# Minibinder design against fatty-acid oxidation protein subunit alpha from Bacteroidota

Target sequence: MEKLTRYQDAVINFMRRYVAETSQEIYHDEVQRRVLIDRENNSFQLLSSGWRGNHYLFGPIFHFDLIDGKIWIQCNNTEREIVDELMADGVDRQDIVLGFVAPAARAFSGFAVA

Starting minibinder: MPRLKKVEELAKELEKEGFEVHVIYEDEERESLAIVPIISKEIVEKFDNAREAKEFGRKVAEEFIEALPEHLRERAEVYNYMFDGKVRVIIQVS

Co-folded model of the target and the binder:
Amino acid sequence: MEKLTRYQDAVINFMRRYVAETSQEIYHDEVQRRVLIDRENNSFQLLSSGWRGNHYLFGPIFHFDLIDGKIWIQCNNTEREIVDELMADGVDRQDIVLGFVAPAARAFSGFAVA
Amino acid sequence: MPRLKKVEELAKELEKEGFEVHVIYEDEERESLAIVPIISKEIVEKFDNAREAKEFGRKVAEEFIEALPEHLRERAEVYNYMFDGKVRVIIQVS
Repeated sequence: MEKLTRYQDAVINFMRRYVAETSQEIYHDEVQRRVLIDRENNSFQLLSSGWRGNHYLFGPIFHFDLIDGKIWIQCNNTEREIVDELMADGVDRQDIVLGFVAPAARAFSGFAVA
Repeated sequence: MPRLKKVEELAKELEKEGFEVHVIYEDEERESLAIVPIISKEIVEKFDNAREAKEFGRKVAEEFIEALPEHLRERAEVYNYMFDGKVRVIIQVS
């Protein structure tokens, strides 16, 4: 319970920190960014939606699932070093899975395979 | 799936220079694979900063993409990050 809540908070805080640190963009399209928090189902996402010029954007910037006590990074559509920030917040390397990496390659990621 | 000769040859050349390289064939019918060059701590330490070391990793990924058959190149996704003093590059053709 305490570990689960800490890991939930780590991913939520990361996404909120990301939004805050990138909120000074001077361009005001109709694009909105929402931190979606589902602690009950252990699913967390930063969603972008809206028009940027003539292009409609709808999709995750980040997505995390907590599965069996581990943080699965399912999506990172930025150049942000998510793992470094999570580990700085106390997440153990062995509790991180790069979910977007094919299963066979995860053994060489430096993080958990599952 | 037939072995990708140019990819394998590049992997062997880089291993002679101190890289750890894994070439993983996943699905023959989809022609899916992963290529994981890992740039050693000793090589990374020769760069002035992490950004330059990761840029070198990006260039290594570009060489592997060029070694792929042309029809696989646009299917390649690259993940490039630093961990434990090494630059890890993951090239996925899924």

All structures and binding effects described here were predicted by computation, and none was measured.

## Step 1

Together, p.Ile24Ser, p.Asn80His and p.Gln92Met left predicted binding about the same, and the starting design remained the baseline. The binder shifted, and Ser24 kept only target Phe108 of isoleucine's partners. Met92 gave up glutamine's hydrogen bonds but reached target Ala104, Ala105 and Phe108, possibly compensating. Position 80 stayed outside the interface.

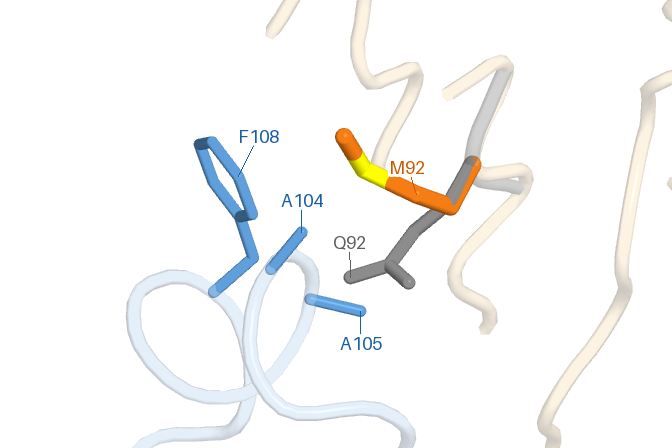
Binder p.Gln92Met near target Ala104, Ala105 and Phe108, with the old binder overlaid on the new pose (old side chain gray, new orange, target blue). Dashes in these pictures mark polar contacts in a single prediction; the text follows the consensus of the predictions, so the two can differ.

## Step 2

The replacement p.Pro2Lys made no appreciable difference in silico and was dropped. Neither residue at this binder loop position made steady contact with the target.

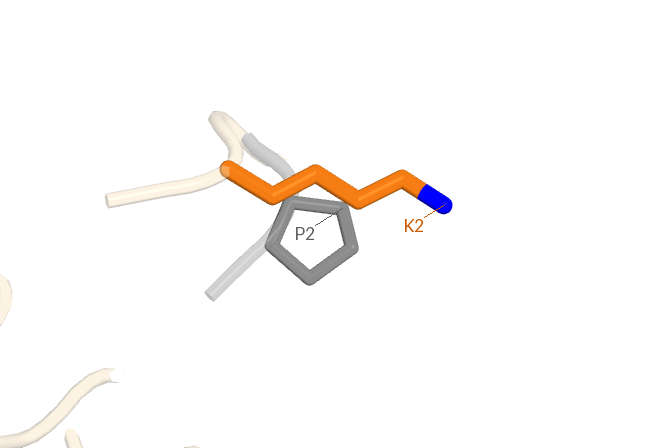
Binder p.Pro2Lys, with no target residue close enough to draw.

## Step 3

With p.Arg88Lys, predicted binding held level, so the baseline stood. Lysine, also long and positive, preserved this strand position's hydrogen bond to the target's Phe108 backbone and its contact with Ser109. A new salt bridge between binder Asp84 and target Arg93 brought no evident benefit.

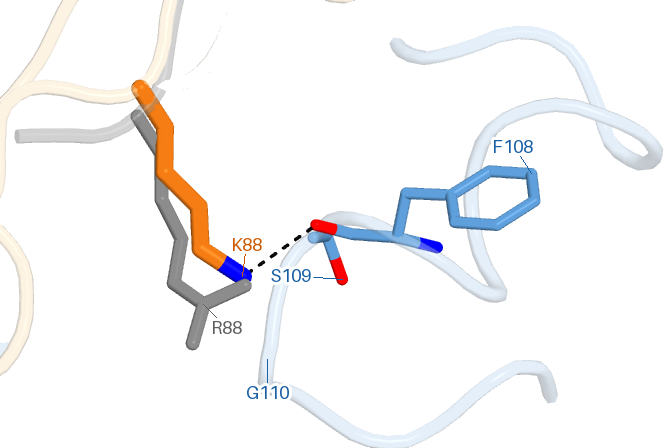
Binder p.Arg88Lys beside target Phe108, Ser109 and Gly110.

## Step 4

After p.Arg88Met, predicted binding was much weaker, and the replacement was discarded. Methionine lay against target Val101, Phe108 and Ser109 but lost the hydrogen bond. The binder moved, separating its Lys54 from target Glu81 and its Tyr79 from target Phe100. That rearrangement may have cost more than the missing bond itself.

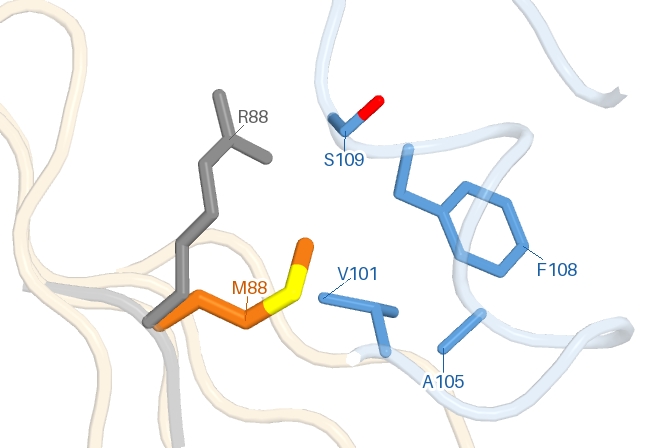
Binder p.Arg88Met near target Val101, Ala105, Phe108 and Ser109, with the old binder overlaid on the new pose.

## Step 5

The replacement p.Phe83Leu was predicted to strengthen binding and entered the baseline. Leucine kept phenylalanine's partners on the target, Arg93, Gly110 and Phe111, so a smaller hydrophobic side chain may simply have fitted better. The salt bridge from binder Asp84 to target Arg93 also formed, although it had not helped in step 3.

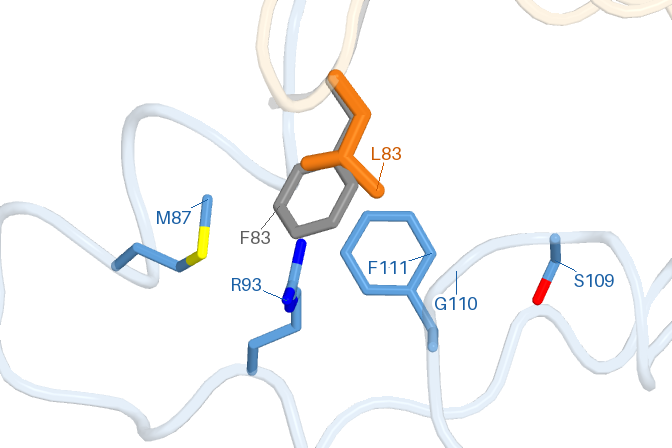
Binder p.Phe83Leu among target Met87, Arg93, Ser109, Gly110 and Phe111.

## Step 6

On its own, p.Gln92Met performed like the baseline in silico and was not kept. Glutamine's hydrogen bonds to the backbone of target Phe100 and Ala102 gave way to nonpolar contact with Phe100 and Val101, while binder Tyr79 reached target Leu98. Packing apparently could substitute for those bonds.

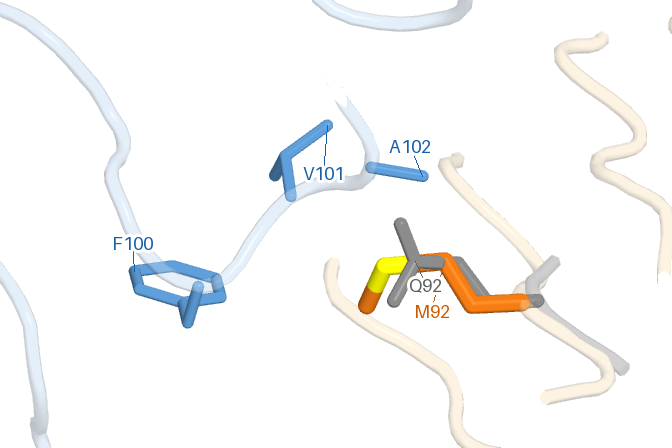
Binder p.Gln92Met beside target Phe100, Val101 and Ala102.

## Step 7

Combining p.His22Arg, p.Ser40Asp and p.Leu83Glu underperformed badly in silico, and the baseline was retained. No reliable binding arrangement emerged, leaving the new contacts unknown. Binder His22 had rested against target Phe108, while Ser40 had no steady partner. Placing a charge in leucine's largely nonpolar site was one plausible, unisolated cause.

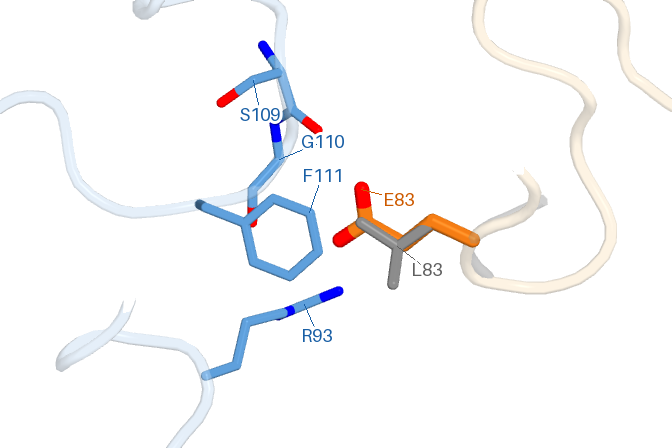
Binder p.Leu83Glu overlaid on the earlier design's pose, near target Arg93, Ser109, Gly110 and Phe111.

## Step 8

The modelled interface deteriorated sharply with p.Tyr81Trp, p.Asp84Glu and p.Gln92Leu, and none was kept. Binder Trp81 retained tyrosine's contacts with target Leu98, Ser109 and Phe111, including the hydrogen bond to the Ser109 backbone. Binder Glu84 still paired with target Arg93. The clearest loss was at binder Leu92, which only grazed target Phe100, though tryptophan's bulk could also have mattered.

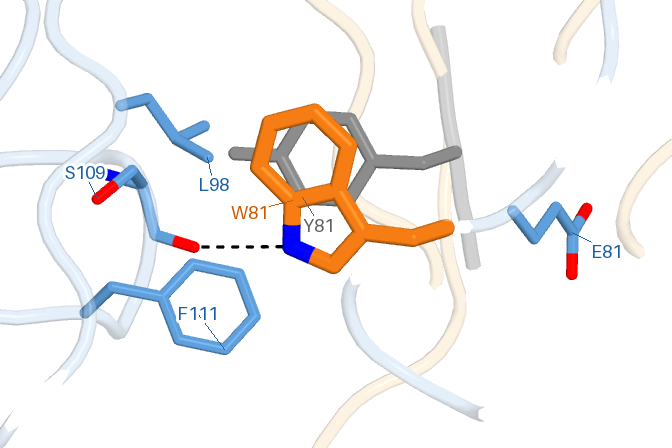
Binder p.Tyr81Trp among target Glu81, Leu98, Ser109 and Phe111.

## Step 9

The set p.Ile24Val, p.Arg88Lys and p.Gln92Val gave far weaker predicted binding and was discarded. Binder Val24 lost target Ala104 and Ala105 and scarcely reached Phe108, while binder Val92 made neither hydrogen bonds nor substantial packing. Binder Lys88 kept its hydrogen bond but lost target Ser109. Since lysine had been tolerated alone, the shortened side chains were the likelier cause.

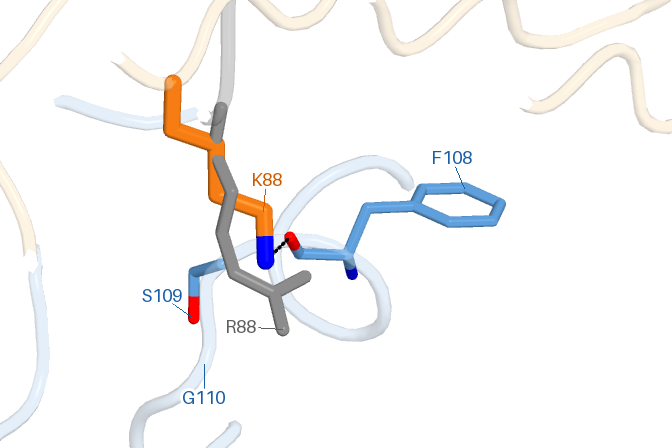
Binder p.Arg88Lys beside target Phe108, Ser109 and Gly110.

## Step 10

Introducing p.Tyr79Trp, p.Leu83Ile and p.Arg88His was predicted to weaken binding greatly, so the baseline stayed. Binder Trp79 added contact with target Asn76, but Ile83 lost target Gly110, and His88 lost target Ser109 while keeping its hydrogen bond. Binder Gln92 also let go of target Phe100 and Val101. These scattered losses suggested a poorer fit without singling out a replacement.

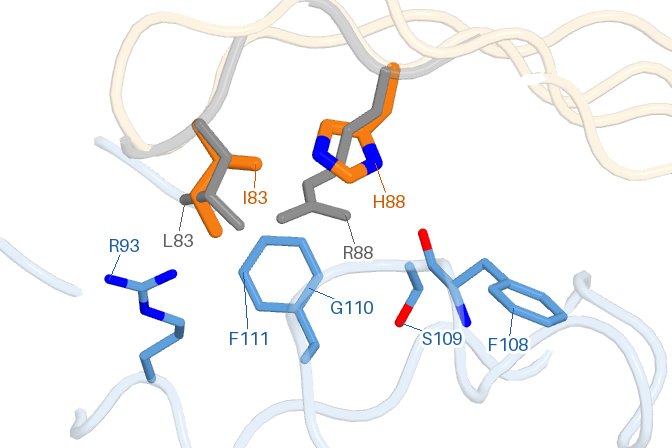
Binder p.Leu83Ile and p.Arg88His near target Arg93, Phe108, Ser109, Gly110 and Phe111.

## Step 11

With p.Lys54Gln, p.Tyr81Phe and p.Arg88Trp, the design fell far below the baseline in silico and was set aside. Neutral Gln54, on a binder helix, lost the salt bridge to target Glu81. Binder Phe81, lacking tyrosine's hydroxyl, and Trp88 lost their hydrogen bonds to the target backbone. The pose shifted, carrying Phe81 toward target Phe100 and Val101, perhaps because several polar anchors vanished together.

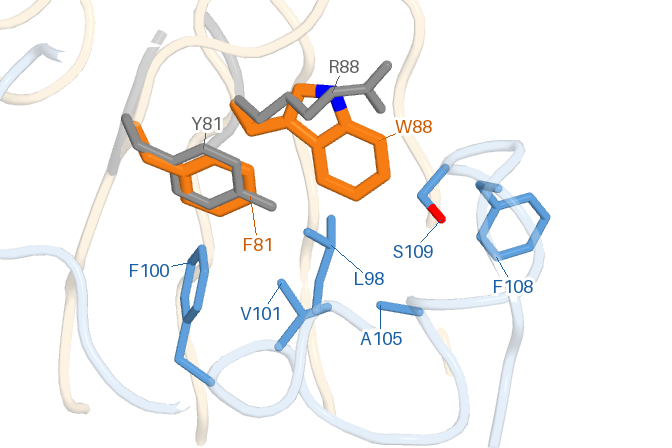
Binder p.Tyr81Phe and p.Arg88Trp near target Leu98, Phe100, Val101, Ala105, Phe108 and Ser109, with the old binder overlaid on the new pose.

## Step 12

The combination p.Glu26Leu, p.Met82Val and p.Arg88Tyr outperformed the baseline in silico and replaced it. On the binder's first strand, Leu26 settled against target Ala102, which glutamate had only brushed, plausibly a better match for that nonpolar surface. Binder Val82 lightly touched target Glu81 and Asp84. Binder Tyr88 kept target Ser109 without bonding to the Phe108 backbone, so that hydrogen bond appeared dispensable. Individual contributions remained unresolved.

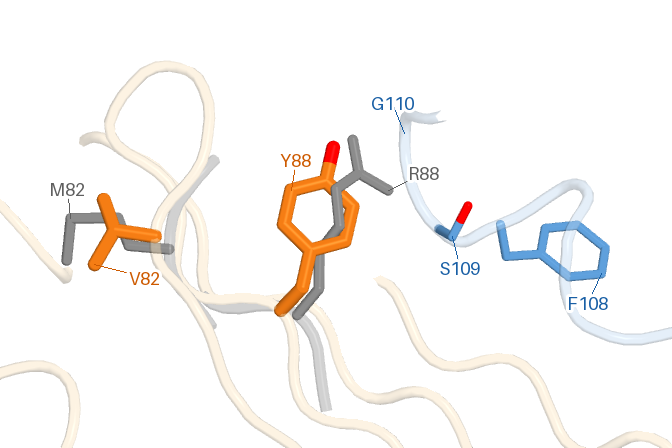
Binder p.Arg88Tyr and p.Met82Val, shown with target Phe108, Ser109 and Gly110.

## Step 13

Predicted binding became much weaker with p.Leu26Gly, p.Leu83Ala and p.Gln92Asn, and all were dropped. Each shortened a binder side chain: Gly26 lost target Ala102, Ala83 retained only target Phe111, and Asn92 did not reproduce glutamine's hydrogen bonds. Binder Ile24 and Tyr81 also lost contacts, suggesting an underfilled interface.

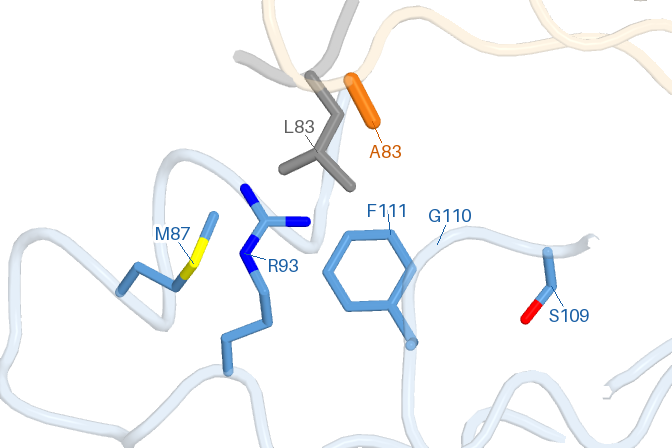
Binder p.Leu83Ala among target Met87, Arg93, Ser109, Gly110 and Phe111.

## Step 14

Making p.Arg58Gln, p.Asp84Asn and p.Tyr88Thr left the modelled interface about as good as before, and the baseline was unchanged. Binder positions 58 and 84 lost their salt bridges to target Glu79 and Arg93, respectively, and Thr88 only skimmed target Phe108. Either those interactions contributed little, or new contact between binder Val36 and target Phe108 offset the losses.

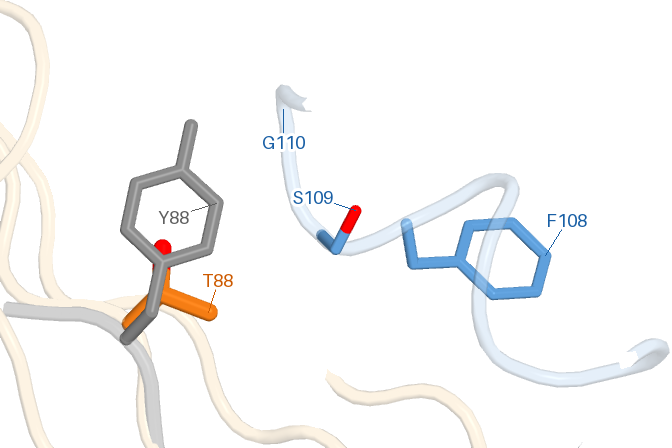
Binder p.Tyr88Thr beside target Phe108, Ser109 and Gly110.

## Step 15

The modelled interface improved with p.Ala50Lys, p.Tyr79Lys and p.Val82His, and all were carried forward. From a binder helix, Lys50 formed a salt bridge to target Asp84, where alanine had no steady contact. Binder Lys79 kept target Phe100 and added a hydrogen bond to the Asn76 backbone. Binder His82 lay against target Glu81 and bonded to it through the backbone. Together they probably complemented this acidic, polar region better.

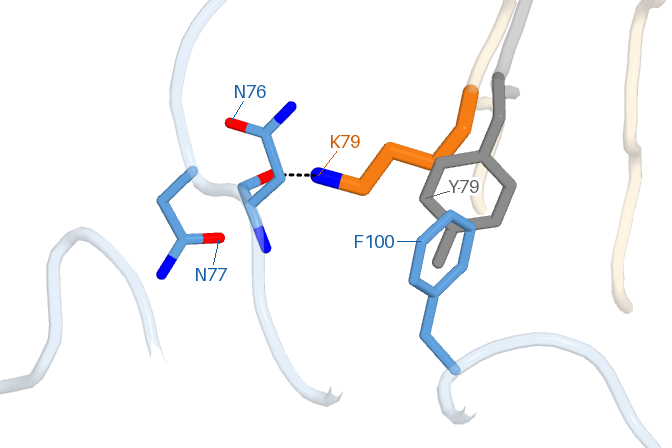
Binder p.Tyr79Lys beside target Asn76, Asn77 and Phe100.

## Step 16

The replacement p.Ile90Met neither strengthened nor weakened predicted binding appreciably and was not adopted. Both hydrophobic side chains reached from the binder's strand to target Val101. An added hydrogen bond from binder Lys79 to target Asn77 gave no clear advantage.

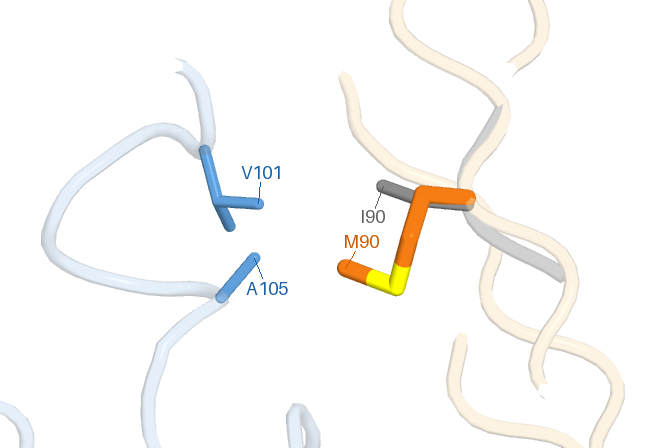
Binder p.Ile90Met beside target Val101 and Ala105.

## Step 17

Alone, p.His22Trp severely underperformed in silico, leaving the baseline in place. Tryptophan kept histidine's contact with target Phe108 and added Ser109, so the contacts did not explain the decline. The larger ring may have been difficult to accommodate.

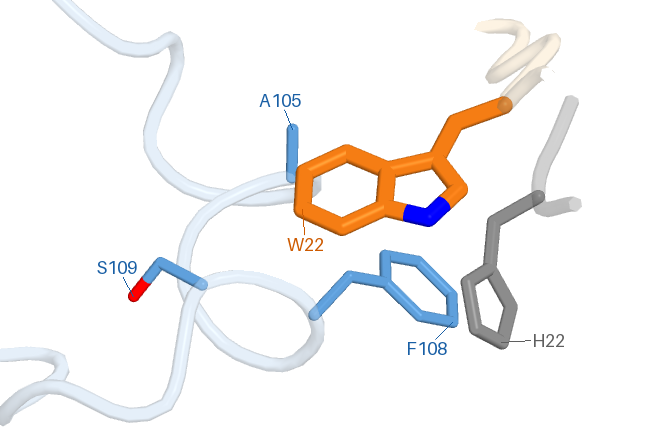
Binder p.His22Trp beside target Ala105, Phe108 and Ser109.

## Step 18

Together, p.Ile24Trp, p.Arg58Asn and p.Tyr81Phe were predicted to weaken binding substantially and were discarded. The complex could not be modelled with confidence. Tryptophan may have crowded binder Ile24's site against target Ala104, Ala105 and Phe108, while phenylalanine lacked the hydroxyl likely needed to bond to target Ser109. Losing binder Arg58's bridge to target Glu79 had been tolerated in step 14, making it a less likely cause.

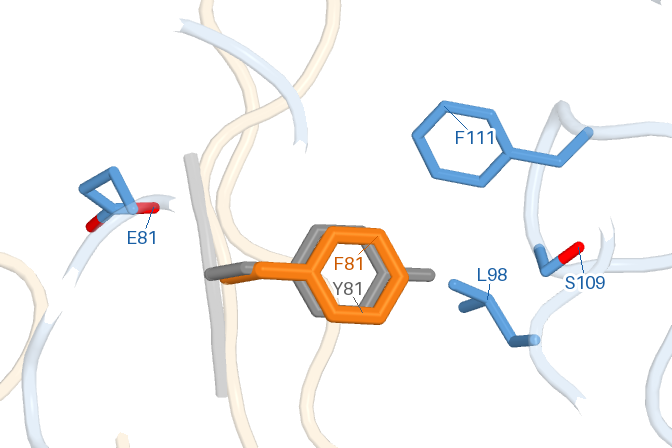
Binder p.Tyr81Phe, shown with target Glu81, Leu98, Ser109 and Phe111.

## Step 19

After p.Ile38Lys, p.Tyr81Met and p.Tyr88His, predicted binding was far weaker, and the baseline stood. Binder Lys38 lost isoleucine's slight contact with target Phe108, and His88 only brushed target Phe108 and Ser109. Binder Met81 lost all of tyrosine's steady contacts, plausibly the main cost. Binder Lys54 and His82 also detached from target Glu79 and Glu81, respectively.

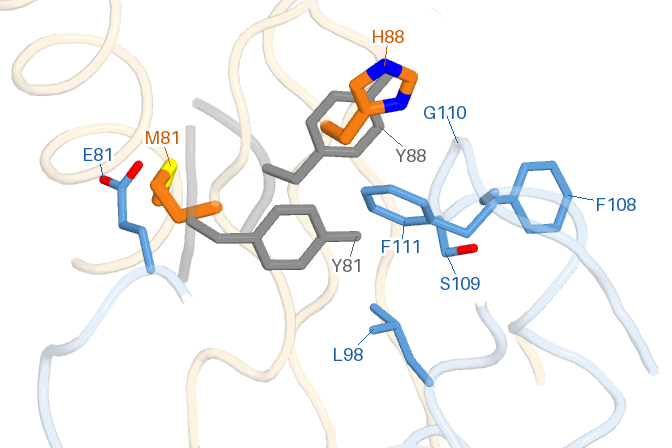
Binder p.Tyr81Met and p.Tyr88His near target Glu81, Leu98, Phe108, Ser109, Gly110 and Phe111.

## The resulting design and what the target wants

The best design came from step 15 and carried p.Glu26Leu, p.Ala50Lys, p.Tyr79Lys, p.Met82His, p.Phe83Leu and p.Arg88Tyr relative to the start. It far outperformed the starting design in silico, with a confidently modelled interface.

Final minibinder: MPRLKKVEELAKELEKEGFEVHVIYLDEERESLAIVPIISKEIVEKFDNKREAKEFGRKVAEEFIEALPEHLRERAEVKNYHLDGKVYVIIQVS

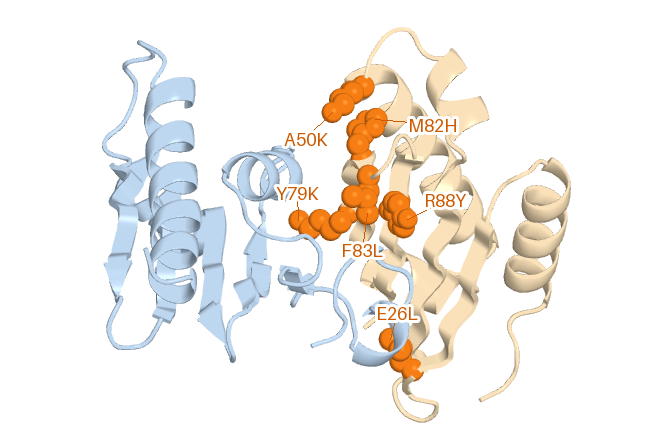
The final complex, with the target pale blue, the binder pale orange and side chains that differ from the start as orange spheres.

The predictions favored moderately sized hydrophobic side chains on the binder's strands: Ile24 against target Ala104, Ala105 and Phe108, Leu26 against target Ala102, and isoleucine or methionine at 90 against target Val101. Leu83, facing target Arg93, Gly110 and Phe111, was the only improvement traced to a single replacement.

They also favored binder Tyr81, which combined packing against target Leu98 and Phe111 with a hydrogen bond to the Ser109 backbone. Every design replacing it fared much worse, though always with other replacements present. Binder position 92 suited long, unbranched glutamine or methionine near target Phe100 and Val101. Position 88 accepted arginine, lysine, tyrosine or threonine in the contexts tried.

Toward the target's Asn76, Glu79, Glu81 and Asp84, the preferred design presented Lys50, Lys54, Lys79 and His82. The salt bridges from binder Arg58 and Asp84 appeared less important.

The clearest things to avoid in these models were tryptophan at binder position 22 and methionine at 88, each harmful alone. Combinations that shortened several interface side chains, introduced tryptophan or put a charge at binder position 83 were also disfavored.